The target is a PilZ domain-containing protein from Desulfobulbus.

Target sequence: MDKRQYPRIKVRNMHIDVSDGIGACSGTVHDISRSGLCLFDLPARVGRKSASYTVVVSHGDRLFKFRVRPRWQTADRLYKRMGVEIADPPARWRDYVHALEPVARRNG

Starting nanobody, numbered sequentially along its chain: QVQLQESGGGLVQPGGSLRLSCAASGTIFFLFPVGWYRQAPGKERELVASISSSGRTYYAESVEGRFTISRDNVKNTLYLQMNSLKPEDTAMYYCRDFLNDSWGQGTQVTVSS

Predicted complex (target, then binder):
């Protein structure tokens, strides 16, 4: 993946709900890009059974729903961290992330 | 799939209270975020309140402190308690299951003297 085209932005108070169609869980979002998310505070069971997941990301009054694919995961002592790729990032998501990117990255 | 039925709307005076209900069939509310939206005449539909699978709530600034979202997993029902109602709260209120992107038919809330 070309890092220069997809800057990562650390976020606060952004939350995620993850479903594999059988069960669901919640976590927090540590950072985002136009095409991906880094998720914290997930239960260890997440990411074992499915190639993709339906997620709802919430940040203030903004909600985004899309499908994601796990790219990597590591277990913390009590929780799991997971990097996910958004399968088909909606324009609303890409625009939202773009507005949050650093000024130097936005050719400003 | 999921079918949603809102109820509990009506005509109420400013300062009054209403409790909206949304009964769902064919879904498991506690697995995904659910929420209430409203649409006032001439405006776009807006998110009023939501509740996540872990019970974390969100409220629009215009209703915070006055409205309370809750759910009953036994009855598979979502609620919106609306207190201190204002004329600006007049709208059609809809519940939404974010997993299926389904909307109910809505229930009208009218706040008028």
């Amino acid at each position: 993946m070309d890092k220069r085209q997809y800057p990562r932005i650390k976020v606060r108070n952004m939350h995620i709900d993850v479903s594999d169609g059988i069960g669901a869980c919640s976590g927090t979002v540590h950072d985002i890009s136009r095409s991906g998310l880094c998720l914290f505070d997930l239960p260890a069971r997440v990411g074992r059974k499915s190639a993709s997941y339906t997620v709802v990301v919430s940040h203030g009054d903004r909600l985004f729903k899309f499908r994601v694919r796990p790219r990597w995961q590591t277990a913390d002592r009590l929780y799991k961290r997971m990097g996910v790729e958004i399968a088909d990032p909606p324009a609303r998501w890409r625009d939202y992330v773009h507005a949050l990117e650093p000024v130097a990255r936005r050719n400003g | 799939q999921v079918q949603l039925q809102e109820s509990g709307g009506g005509l109420v005076q400013p300062g009054g209270s209403l409790r909206l209900s949304c009964a769902a069939s064919g879904t498991i509310f506690f697995l995904f975020p659910v929420g209430w939206y409203r649409q006032a005449p001439g405006k776009e539909r807006e998110l009023v309140a939501s509740i996540s699978s872990s019970g974390r709530t969100y409220y629009a600034e215009s209703v915070e402190g006055r409205f309370t979202i809750s759910r009953d997993n036994v009855k598979n029902t979502l609620y919106l308690q609306m207190n201190s109602l204002k004329p600006e709260d007049t709208a059609m209120y809809y519940c939404r299951d974010f997993l299926n992107d389904s909307w109910g038919q809505g229930t009208q809330v009218t706040v008028s003297s």

All structures and binding outcomes here come from a structure prediction model, and none has been measured experimentally.

## Design 1: F32D, P33K, Y58R

With F32D and P33K in CDR1 and Y58R in CDR2, the nanobody scores below the starting sequence. The replacements trade three rings for charged side chains, but neither sequence docks reliably, so contacts cannot explain the difference. The start remains the working design.

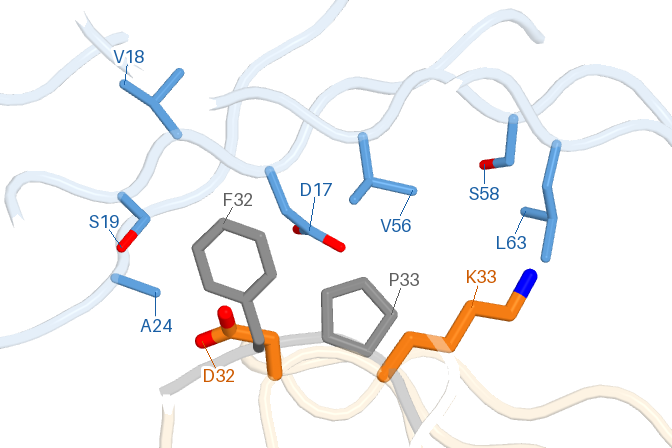
F32D and P33K near target Asp17, Val18, Val56 and Leu63, with old side chains gray, new ones orange and target residues blue. Throughout, dashed lines are the polar contacts of just the one model drawn; only those that persist from model to model count as bonds in the text.

## Design 2: F98W

F98W in CDR3 is predicted to improve binding. A defined complex now emerges, with Trp98 lying against target Val56 and Leu63 and its backbone hydrogen bonding to target Lys65. The larger indole probably covers this hydrophobic patch better than a phenyl ring can. This becomes the working design.

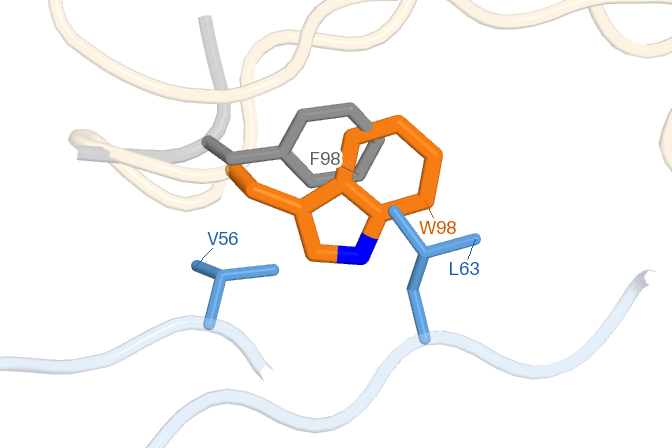
F98W beside target Val56 and Leu63.

## Design 3: L31F, F32V, D101L

Combining L31F and F32V in CDR1 with D101L in CDR3 makes predicted affinity much lower. In the working design, Leu31 touches target Ala24, Phe32 spreads over target Val18, Ser19 and Thr54 through Val56, and Asp101 forms a salt bridge with target Lys65. The variant has no dependable placement. A smaller side chain at 32 and the missing charge at 101 could both contribute.

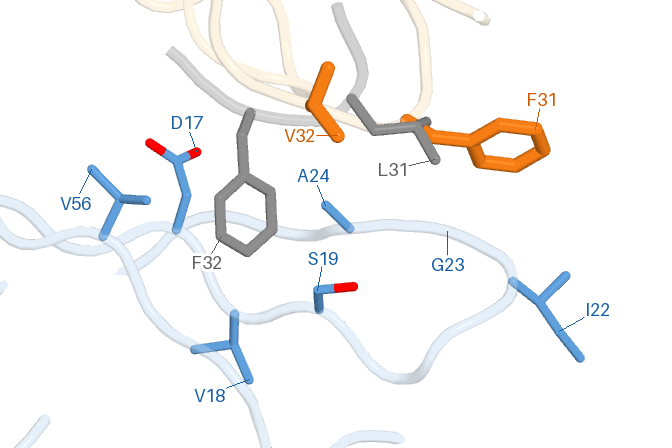
F32V and L31F near target Val18, Ser19, Ala24 and Val56.

## Design 4: S54R

The CDR2 replacement S54R is predicted to bind far more weakly. Ser54 only grazes target Asp17 and Ser26, yet with arginine the model cannot settle on a complex. A long, charged side chain may be hard to accommodate here, even though the serine does little. Ser54 stays.

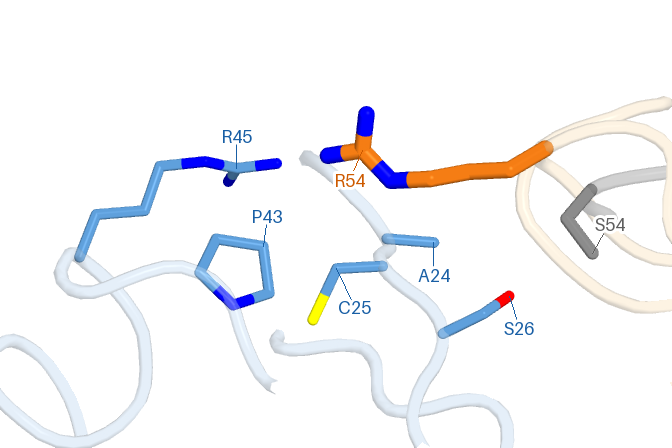
S54R near target Cys25, Ser26, Pro43 and Arg45.

## Design 5: Y58N

Y58N scores below the working design. Tyr58 in CDR2 rests on the target loop at Gly60 and Asp61, whereas asparagine makes a hydrogen bond to the Gly60 backbone. Framework Leu47 also gains contact with target Leu63. These gains apparently do not make up for the ring's surface, and tyrosine is retained.

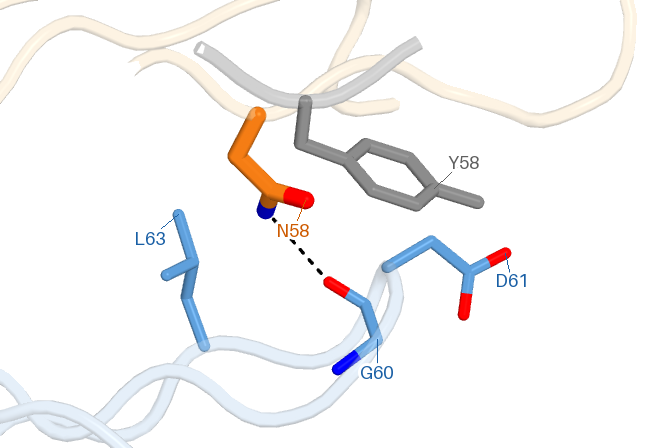
Y58N beside target Gly60, Asp61 and Leu63.

## Design 6: Y58R

Y58R, now on its own, is predicted to impair binding. Arginine might seem a natural partner for target Asp61, but tyrosine's contacts with that residue and Gly60 give way to an uncertain pose. Together with the asparagine result, this suggests that the loop prefers a ring to lean against.

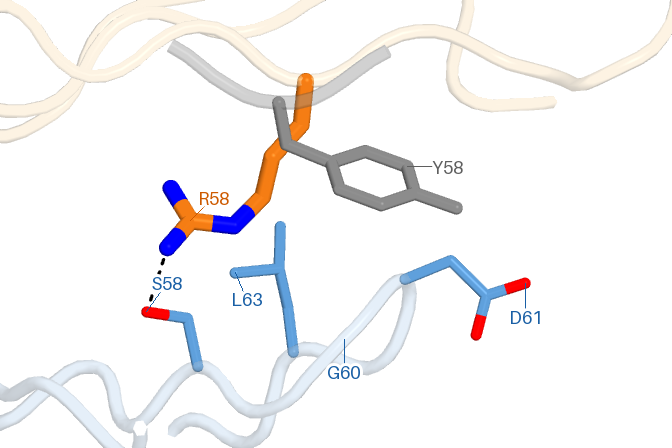
Y58R near target Ser58, Gly60, Asp61 and Leu63.

## Design 7: S54T, R56F, W98L

With S54T and R56F in CDR2 and W98L in CDR3, the nanobody is much less likely to bind, by the model. It gives up both Arg56, which lies against target His15, and the indole covering target Val56 and Leu63, while adding a branch at 54. No reliable complex remains, and the loss cannot be assigned to one replacement.

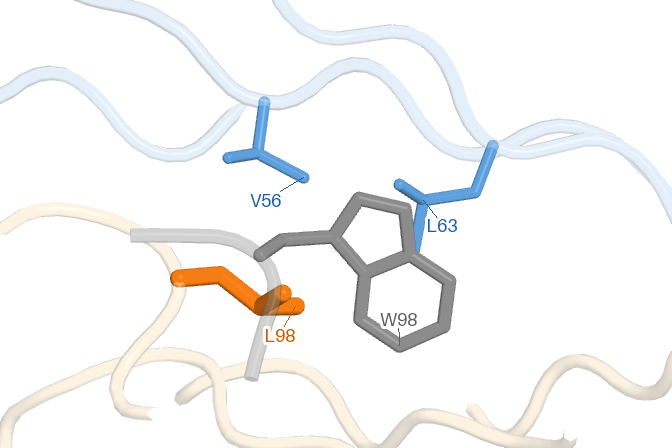
W98L beside target Val56 and Leu63.

## Design 8: L31G, W98F, N100D

Predicted affinity is far lower for L31G, W98F and N100D together. Glycine removes the side chain that meets target Ala24, and position 98 reverts to the smaller ring. Asn100 only brushes target Lys65, and although aspartate could complement that charge, the variant does not dock convincingly. Trp98 stays in the working design.

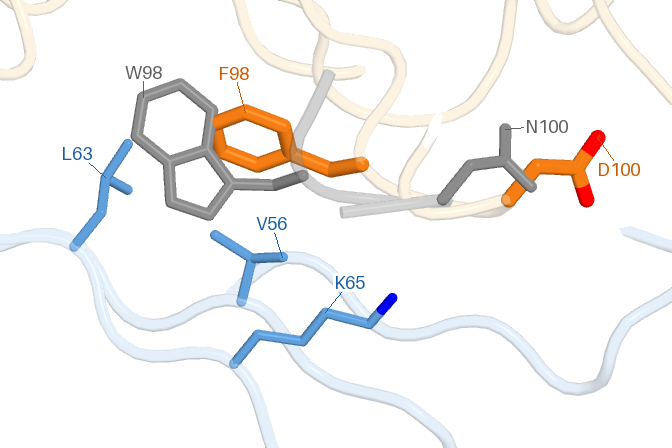
W98F and N100D near target Val56, Leu63 and Lys65.

## Design 9: F32V

F32V alone is predicted to weaken binding. Phe32 spans two target strands, reaching Val18 and Ser19 on one and Thr54 through Val56 on the other, while the valine variant has no well-defined pose. Valine is also hydrophobic, but probably too short to bridge this surface.

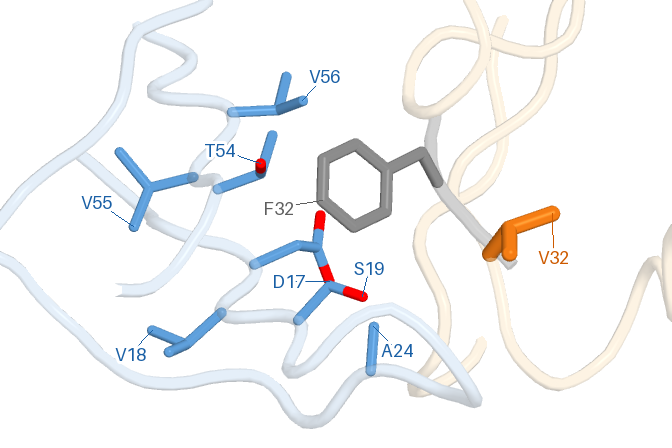
F32V near target Val18, Ser19, Thr54, Val55 and Val56.

## Design 10: P33M

The CDR1 replacement P33M is predicted to bind much more tightly. Pro33 sits against target Asp17, Val56 and Leu63. Met33 keeps the Val56 contact and adds a backbone hydrogen bond to Asp17. Proline has no amide hydrogen to donate, so freeing the backbone may matter as much as adding the methionine side chain.

Nearby, binder Ser53 gains contact with target Ala24 and a hydrogen bond to the Cys25 backbone, and binder Leu47 reaches target Leu63. The working design now carries P33M and F98W.

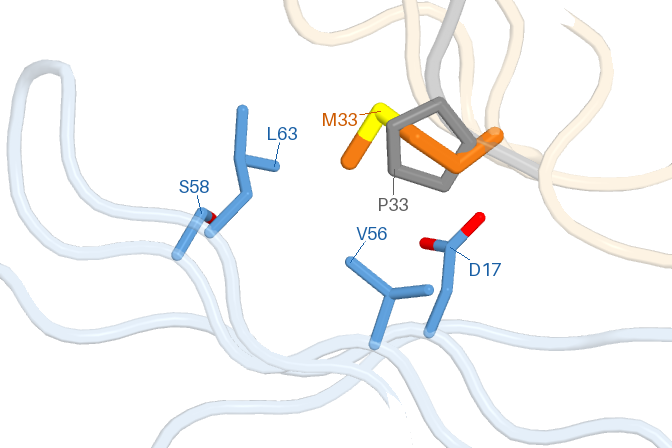
P33M beside target Asp17, Val56, Ser58 and Leu63.

## Design 11: S52D, Y58N, D101V

The combination of S52D, Y58N and D101V scores far below the working design. Ser52 in CDR2 sits at the edge of target Asp17 and Ser26, so aspartate there risks charge repulsion. The other replacements remove the ring on target Gly60 and Asp61 and the salt bridge to target Lys65. With the pose unresolved, their separate effects are unknown.

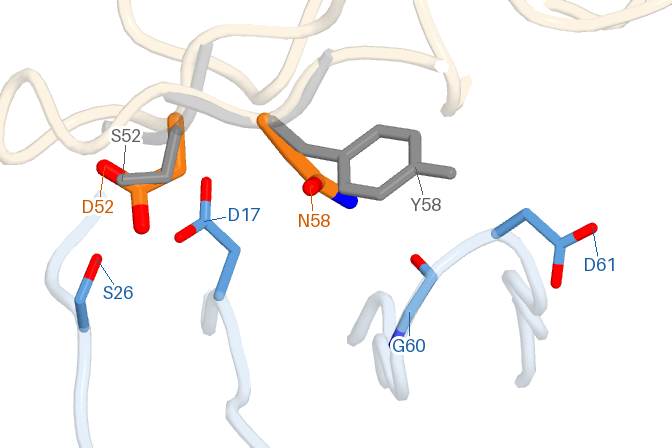
S52D and Y58N, laid onto the earlier design's pose, near target Asp17, Ser26, Gly60 and Asp61.

## Design 12: S53H, L99T, D101G

S53H in CDR2, with L99T and D101G in CDR3, is predicted to impair binding severely. Ser53 nestles among target Asp17, Ala24, Cys25 and Ser26, where histidine may be too bulky. Leu99 hydrogen bonds to target Lys65 through its backbone, which threonine could in principle also do, but glycine cannot replace Asp101's charge. The model finds no convincing arrangement for this variant.

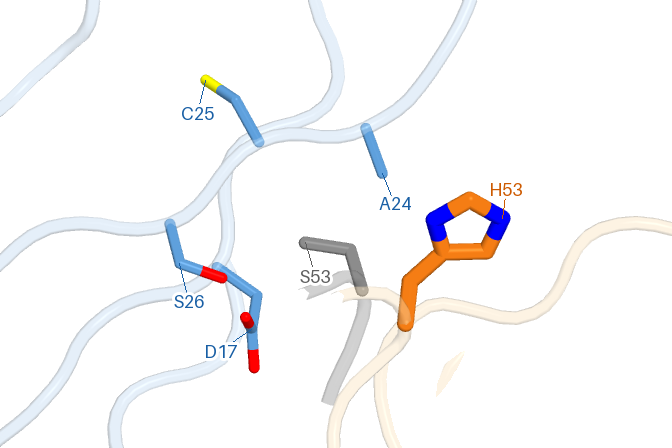
S53H near target Asp17, Ala24, Cys25 and Ser26.

## Design 13: F32Y, S54I, L99P

A nanobody carrying F32Y, S54I and L99P is far less likely to bind, by the model. Tyrosine adds a hydroxyl to the closely surrounded Phe32 ring, and isoleucine removes the hydroxyl with which Ser54 now bonds to target Ser26. Proline could disrupt the backbone hydrogen bond from position 99 to target Lys65. Any of these might explain why the complex becomes uncertain.

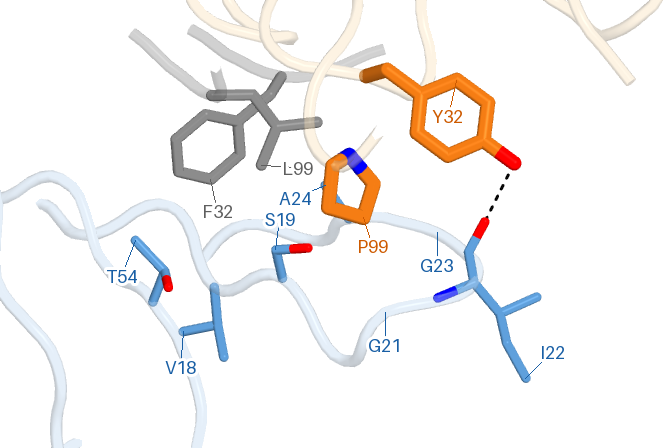
F32Y and L99P, with target Val18, Ser19, Ala24 and Thr54 among the residues drawn.

## Design 14: L31V, S53A, Y58H

With L31V, S53A and Y58H, predicted affinity is higher. Val31, like leucine, only skims target Ile22 and Ala24. Ala53 loses serine's side-chain hydrogen bonds but keeps its backbone bond to target Asp17 and fits against Ala24 and Cys25. His58 preserves tyrosine's contact with target Gly60 while adding hydrogen bonds to the Gly60 backbone and Asp61. Binder Met33 also reaches target Leu63.

A ring that can make these polar contacts plausibly suits the loop, though no replacement is isolated here. All three enter the working design.

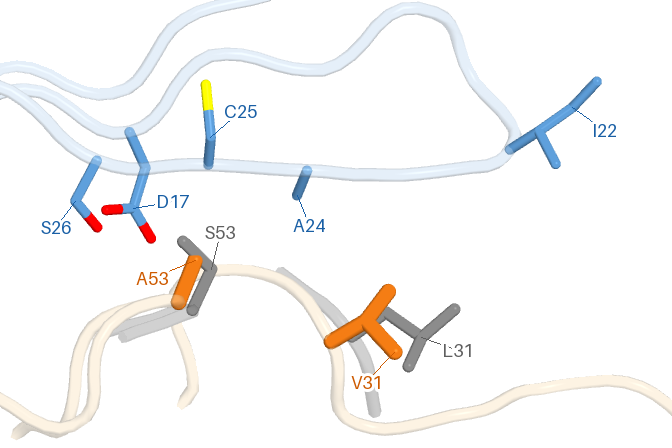
S53A and L31V near target Asp17, Ile22, Ala24, Cys25 and Ser26.

## Design 15: H58K

H58K is predicted to bind more weakly. Lysine keeps the hydrogen bond to the target Gly60 backbone but loses histidine's close fit against that residue and its bond to Asp61. Binder Met33 also slips away from target Leu63. As with arginine, a flexible cation appears a poor substitute for a ring, so His58 stays.

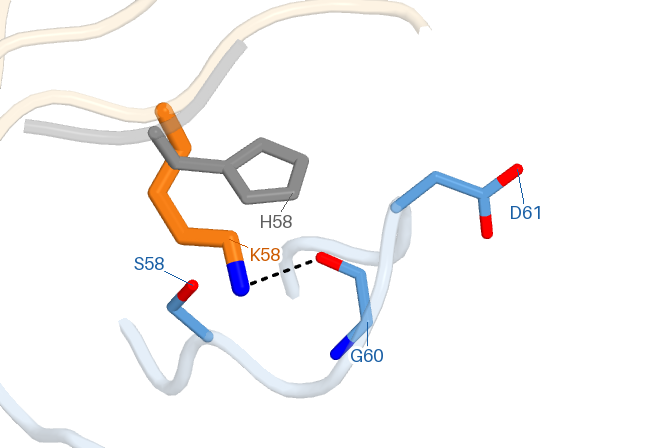
H58K beside target Ser58, Gly60 and Asp61.

## Design 16: S52A, H58Y, W98F

Together, S52A, H58Y and W98F score below the working design. Ala52 remains as peripheral as serine. Tyr58 rests on target Gly60 and Asp61 without histidine's hydrogen bonds. Phe98 still meets target Val56 and Leu63 and keeps its backbone bond to Lys65, but no longer lies against that lysine. Binder Ser54 also loses a hydrogen bond to target Ser26. The decline may reflect several of these losses.

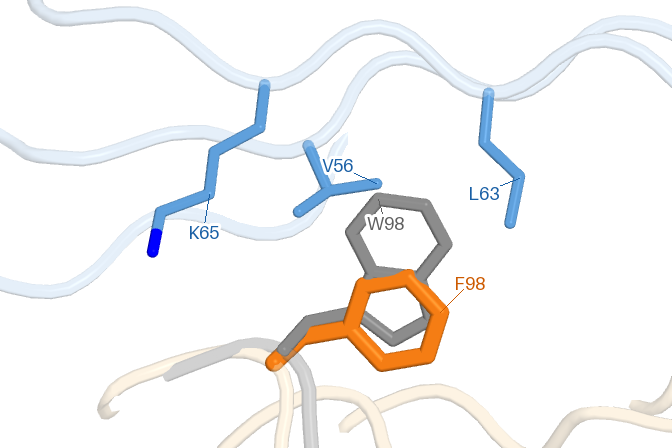
W98F beside target Val56, Leu63 and Lys65.

## The resulting nanobody

Design 14 is the best overall, carrying L31V, P33M, S53A, Y58H and F98W. It scores far above the start, and its interface is modelled with confidence.

Final sequence: QVQLQESGGGLVQPGGSLRLSCAASGTIFFVFMVGWYRQAPGKERELVASISASGRTHYAESVEGRFTISRDNVKNTLYLQMNSLKPEDTAMYYCRDWLNDSWGQGTQVTVSS

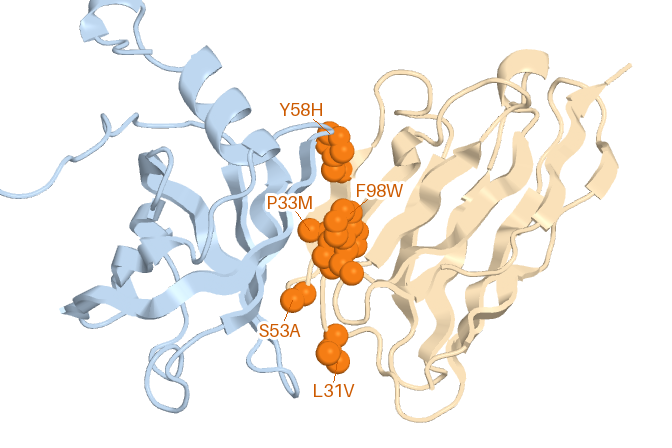
The whole final complex, with the target pale blue, the binder pale orange and side chains that differ from the start as orange spheres.

## What the predictions favor

The predictions favor broad hydrophobic coverage of the target's strands around Val56 and Leu63. Binder Phe32, Met33 and Trp98 supply it, supported by framework Leu47. Single replacements argue for a large ring at 32, methionine over proline at 33, and tryptophan over phenylalanine at 98.

Around this core, the favored design makes backbone hydrogen bonds from binder positions 33 and 53 to target Asp17, from 54 to Ser26, and from 98 and 99 to Lys65. Small residues appear to suit 53 and 54. The target's Gly60 and Asp61 loop favors a ring at 58, with histidine also offering hydrogen bonds. Binder Arg56 meets target His15 and binder Asp101 pairs with target Lys65, although neither is tested alone.

The predictions disfavor shrinking the rings at 32 or 98, arginine at 54, and asparagine, arginine or lysine at 58. Bulk at 53, proline at 99 and loss of the charge at 101 also merit caution, on the weaker evidence of combined replacements.